Biochemist: The target is a DUF6966 domain-containing protein from Enterobacterales.

Target sequence: MKSNIKVLLNKIIELLISCNESVWSKKLMYFREHLDSDYDHALSGIRSIFGGAGSFNDLILQNNGKMLREENNALNKLQDELYSLAKAENSTRNI

Starting minibinder: NDDDDDANLSPEDRRIAEIYAAEQRAGEPGIEAMRMFKELYEDQDPGWQEQLERILRRARRLLQ

Structural biologist: Every complex here is a model, and every binding outcome is computed rather than measured.

Biochemist: In what direction, if any, would Gly27Glu move predicted binding?

Structural biologist: Sharply downward. The binder's loop residue Gly27 hydrogen-bonds through its backbone to target Tyr83, whereas the variant has no reliable modelled placement. This loop may need glycine's flexibility. The starting design remains the current lead.

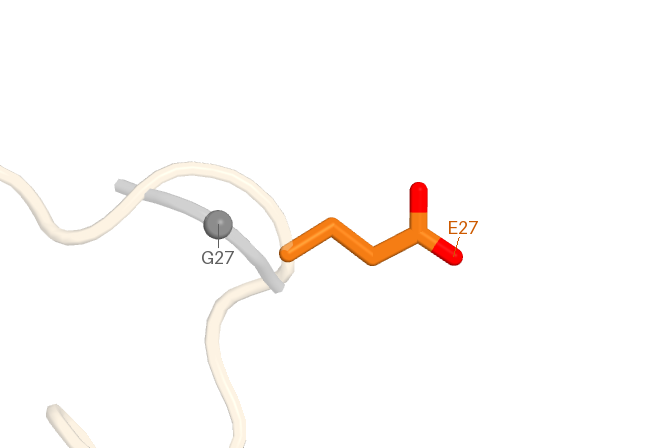
Gly27Glu laid onto the earlier pose, with the old residue gray, the new orange, and no target residue (blue in these close-ups) near enough to draw. Only one of the repeated predictions is pictured each time, with dashes for its possible hydrogen bonds; the description keeps to bonds found in a majority of the models.

Biochemist: Could Glu42Arg, in helix 3, give the binder a tighter hold?

Structural biologist: No, the predicted hold stays similar, so Glu42 stays. Arginine still rests against target Arg69 but trades a salt bridge for neighboring like charges, suggesting that bridge matters little.

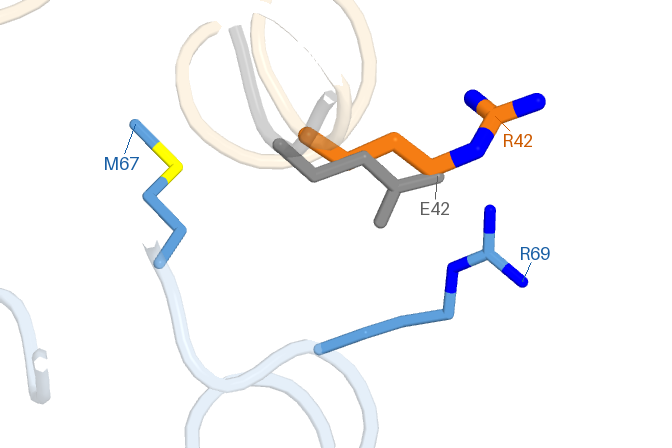
Glu42Arg beside target Met67 and Arg69.

Biochemist: Is the Met34Leu candidate predicted to bind more strongly?

Structural biologist: No, more weakly, and it is dropped. Met34, in helix 3, lies against target Asp58 and Ile60; with leucine the docking becomes uncertain. Leucine is also hydrophobic, so shape may be the difficulty.

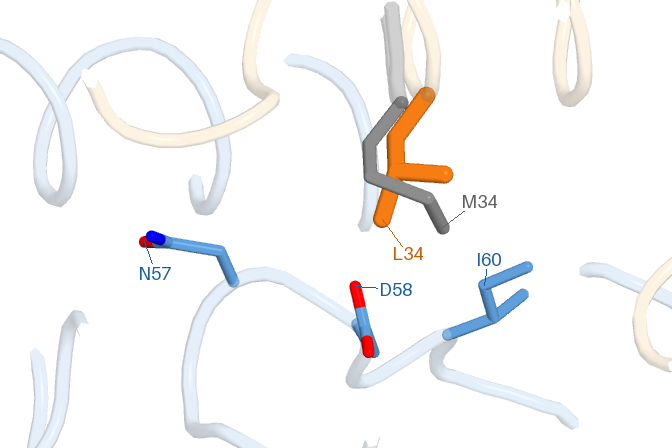
Met34Leu with target Asn57, Asp58 and Ile60.

Biochemist: If we swap in Met34Tyr + Tyr41Leu, does the binder hold on differently?

Structural biologist: Yes, its predicted hold is far weaker, with no dependable pose, so the current lead stands. Position 34 gains a bulky ring, while Tyr41, further along helix 3, gives up the ring that touches target Met67. Either could be responsible.

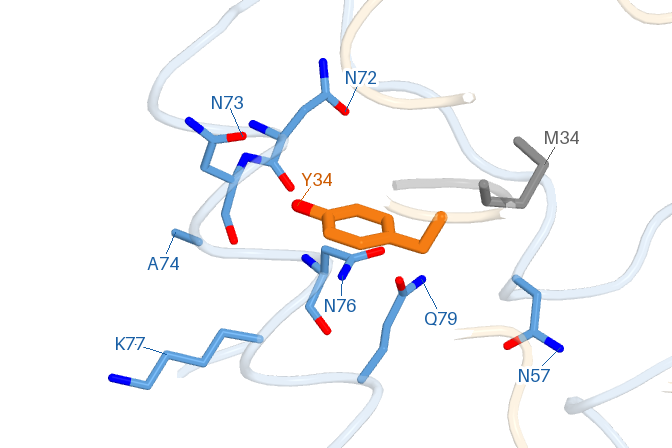
Met34Tyr laid onto the earlier pose, near target Asn57, Asn72, Asn76 and Gln79.

Biochemist: Which way would Glu42Val + Gln49Arg move binding?

Structural biologist: Upward in the prediction, making this the current lead. Val42 gives up the salt bridge but nestles against both Met67 and Arg69 of the target, plausibly a good nonpolar fit. In helix 4, Gln49 has no consistent contact, and Arg49 only grazes target Gln62. Their contributions can't be separated.

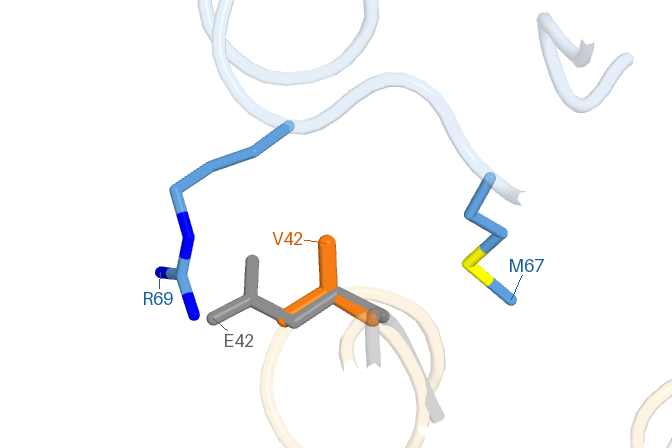
Glu42Val beside target Met67 and Arg69.

Biochemist: Could Gln24Glu tighten the hold?

Structural biologist: Yes, a tighter hold is predicted, and Glu24 joins the current lead. In helix 2, glutamine merely brushes target Gly51 and Gly52. Glutamate settles against Gly51 and hydrogen-bonds to the Gly52 backbone, as suits a carboxylate meeting an exposed loop. The binder also gains hydrogen bonds from Tyr20 to target Asn57 and Gly27 to target Tyr83, and its Leu56 meets target Asp58.

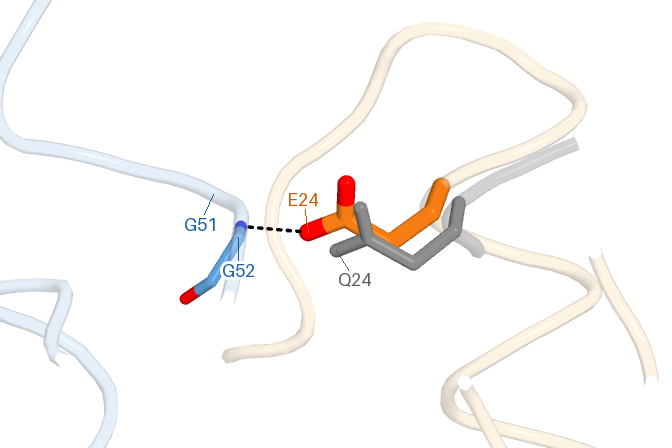
Gln24Glu beside target Gly51 and Gly52.

Biochemist: Is Asn8Leu + Met34Ile + Pro46Glu predicted to bind more strongly?

Structural biologist: Yes, and all three enter the current lead. Positions 8, in helix 1, and 46, in a loop, make no lasting target contact before or after. Ile34 keeps target Asp58 but lets go of Ile60. Binder Lys38 gains hydrogen bonds to target Asn72 and Asn76, and binder Pro29 meets Asn57, while binder Arg60 leaves Ala53. The interface may be settling differently, but no single replacement can take the credit.

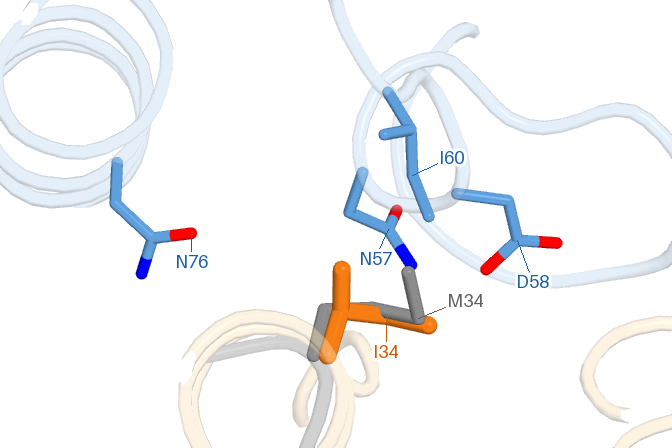
Met34Ile with target Asn57, Asp58, Ile60 and Asn76.

Biochemist: With Glu28Tyr + Asp45Ser swapped in, does the hold change?

Structural biologist: Yes, the modelled hold weakens greatly and the placement becomes unreliable, so neither is kept. Both binder loop acids form salt bridges, Glu28 with target Lys87 and Asp45 with target Lys66. Neutral replacements can't supply that charge pairing, which may explain the decline.

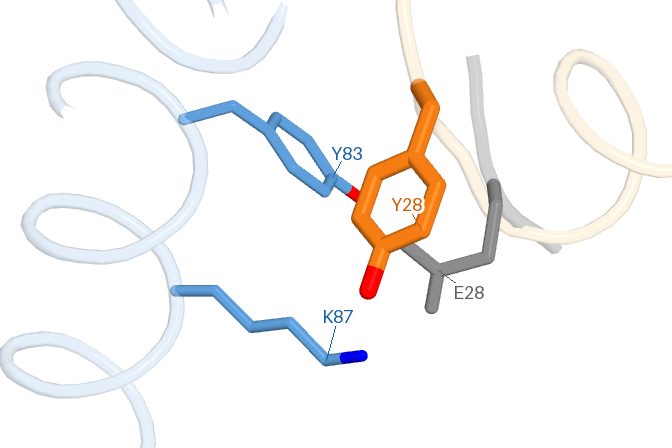
Glu28Tyr laid onto the earlier pose, near target Tyr83 and Lys87.

Biochemist: In what direction would Glu24Arg take binding?

Structural biologist: Downward, by the prediction, so Glu24 stays. Arginine still touches target Gly51 but loses the Gly52 backbone bond, probably because it can't accept hydrogen bonds as glutamate does. Binder Tyr20 also loses target Asn57, and binder Leu56 loses Asp58.

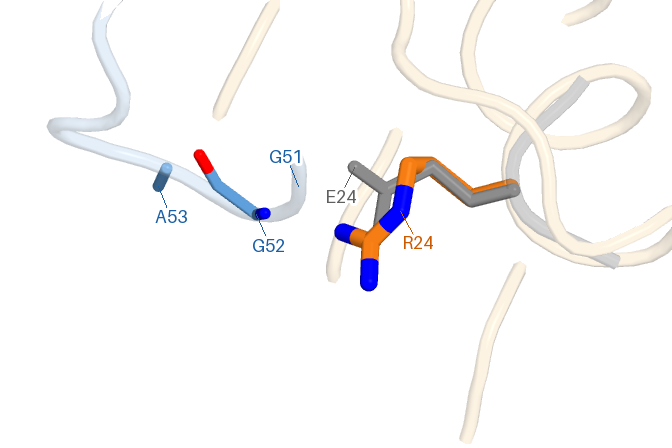
Glu24Arg near target Gly51, Gly52 and Ala53.

Biochemist: Could Tyr20Arg + Leu52Val + Leu56Val give a firmer grip?

Structural biologist: No, a much looser one is predicted, without a trustworthy pose, and the current lead stands. Tyr20, in helix 2, hydrogen-bonds to target Asn57 and Asp58, while helix 4's Leu52 and Leu56 touch target Ile60 and Asp58, respectively. Losing the ring and shortening both leucines could leave this patch poorly covered.

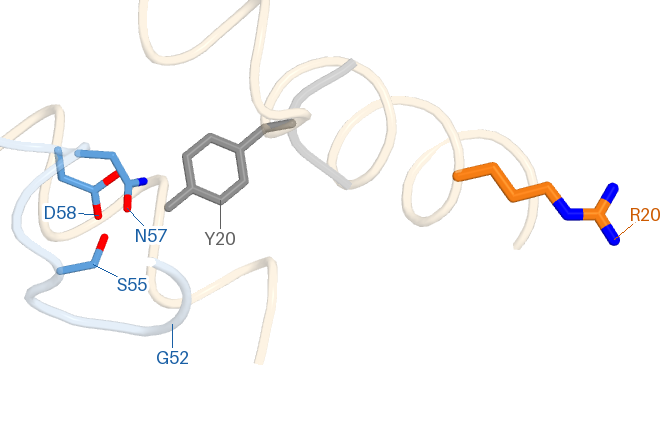
Tyr20Arg laid onto the earlier pose, near target Gly52, Ser55, Asn57 and Asp58.

Biochemist: Is Leu52Phe expected to bind more strongly?

Structural biologist: Yes, it appears stronger in the model and becomes the current lead. Leucine reaches only target Ile60, while the larger ring spans Ile60 and Asp58. That coverage seems to outweigh three lost contacts, from binder Tyr20, Gly27 and Ile31 to target Asn57, Tyr83 and Gln79, respectively.

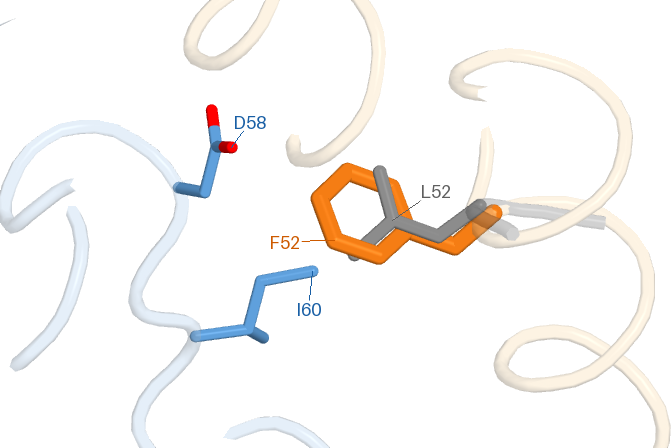
Leu52Phe with target Asp58 and Ile60.

Biochemist: If we swap in Gly27Ala + Lys38Leu + Asp45Tyr, is the hold any different?

Structural biologist: Yes, the predicted hold falls steeply and no convincing pose emerges, so all three are dropped. Binder Gly27 and Asp45 now only skim target Tyr83 and Gly65. Lys38, in helix 3, touches target Ile60 and hydrogen-bonds to Asn72 and the Leu59 backbone, bonds leucine's side chain can't make. It is one suspect, but so is losing glycine, given Gly27Glu.

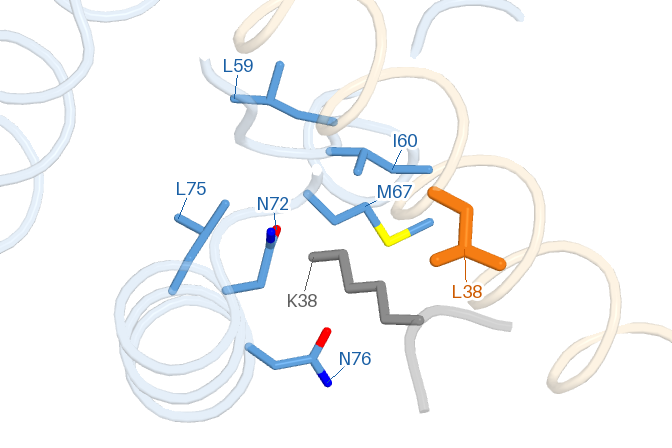
Lys38Leu laid onto the earlier pose, near target Leu59, Ile60, Asn72 and Asn76.

Biochemist: Where would Glu39Tyr + Val42Ala + Leu56Phe move binding?

Structural biologist: Far downward in the prediction, leaving the current lead unchanged. In helix 3, Tyr39 loses glutamate's faint contact with target Arg69, and Ala42 keeps Arg69 but no longer reaches Met67. Phe56 touches target Ala53 instead of Asp58, and binder Glu24 loses its bond to Gly52. These losses may add up.

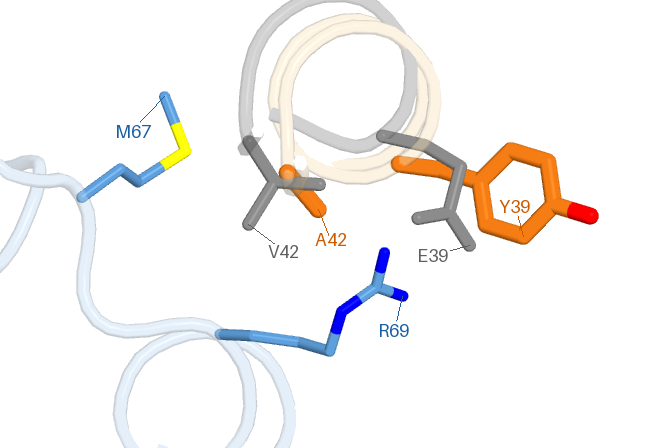
Val42Ala and Glu39Tyr near target Met67 and Arg69.

Biochemist: Could Ile34His + Trp48Phe strengthen the hold?

Structural biologist: No, the computed hold is far looser and the docking uncertain, so both are discarded. Histidine puts a polar ring where Ile34 meets target Asp58. Trp48, in helix 4, covers target Ile60, Gln62, Gly65 and Met67 and hydrogen-bonds to the Gly65 backbone. Phenylalanine is smaller and lacks the ring NH, though either replacement could be at fault.

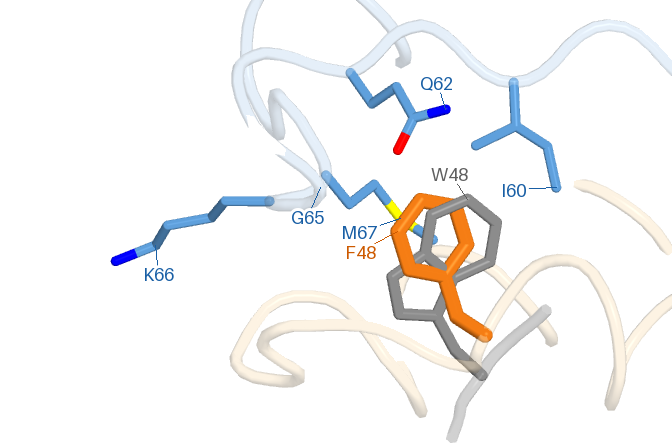
Trp48Phe beside target Ile60, Gln62, Gly65, Lys66 and Met67.

Biochemist: Is Trp48Val alone predicted to bind more strongly?

Structural biologist: No, much more weakly, so Trp48 stays. Of tryptophan's target partners, valine retains only Ile60, and the Gly65 bond disappears. Binder Lys38 picks up target Met67, but binder Glu24 and Pro29 lose Gly52 and Asn57. The large ring seems to anchor the wider interface.

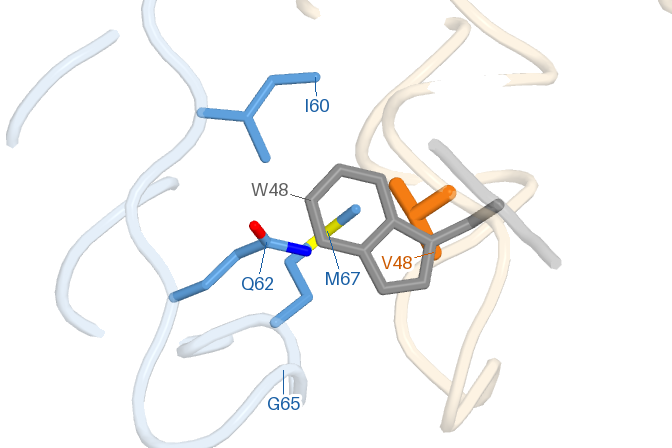
Trp48Val with target Ile60, Gln62, Gly65 and Met67.

Biochemist: Does swapping in Asp4Glu + Glu24Leu + Ile31Ser alter the hold?

Structural biologist: Yes, it is predicted to loosen greatly, and none is kept. Position 4, in helix 1, has no stable target contact either way. Leu24 touches target Gly52 without the hydrogen bond. In helix 3, Ile31 lies against target Phe50, Asn57 and Asp80, whereas serine only hydrogen-bonds to Asn57. Binder Glu28 gains a bond to target Tyr83, and binder Arg35 leaves Asn76. The new bonds apparently can't offset the losses.

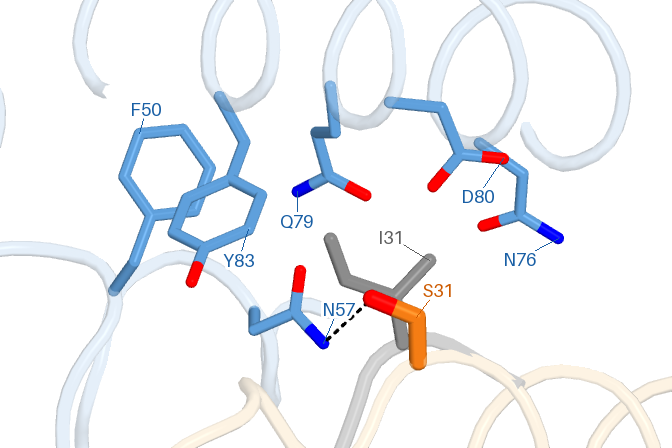
Ile31Ser near target Phe50, Asn57, Gln79 and Asp80.

Biochemist: Which design comes out best overall?

Structural biologist: The one carrying Asn8Leu + Gln24Glu + Met34Ile + Glu42Val + Pro46Glu + Gln49Arg + Leu52Phe. It is predicted to bind far better than the start, with a confidently modelled interface.

Final sequence: NDDDDDALLSPEDRRIAEIYAAEERAGEPGIEAIRMFKELYVDQDEGWREQFERILRRARRLLQ

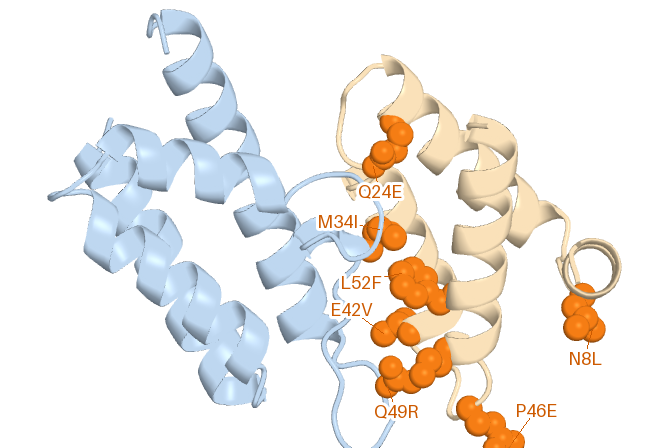
The whole final complex, with the target pale blue, the binder pale orange, and side chains that differ from the start as orange spheres.

Biochemist: What does this target want from a binder?

Structural biologist: The predictions favor broad hydrophobic coverage around target Ile60 and Met67, from binder Trp48, Phe52, Phe37 and Val42, with Pro29 and Ile31 against target Phe50. Binder Tyr20, Ile34 and Leu56 surround target Asp58. Polar partners complete the fit: Glu24 for the target's Gly52 backbone, Lys38 for its Leu59 backbone and Asn72, and Glu28 and Asp43 for its Lys87 and Arg69.

The clearest evidence, from single replacements, favors tryptophan at 48, phenylalanine at 52, glutamate at 24 and glycine at 27, and argues against valine at 48, arginine at 24, glutamate at 27 and leucine at 34. Less certainly, because the replacements come in groups, the predictions discourage rings at 34, shrinking Ile31 or Val42, and removing the charge from Glu28 or Lys38.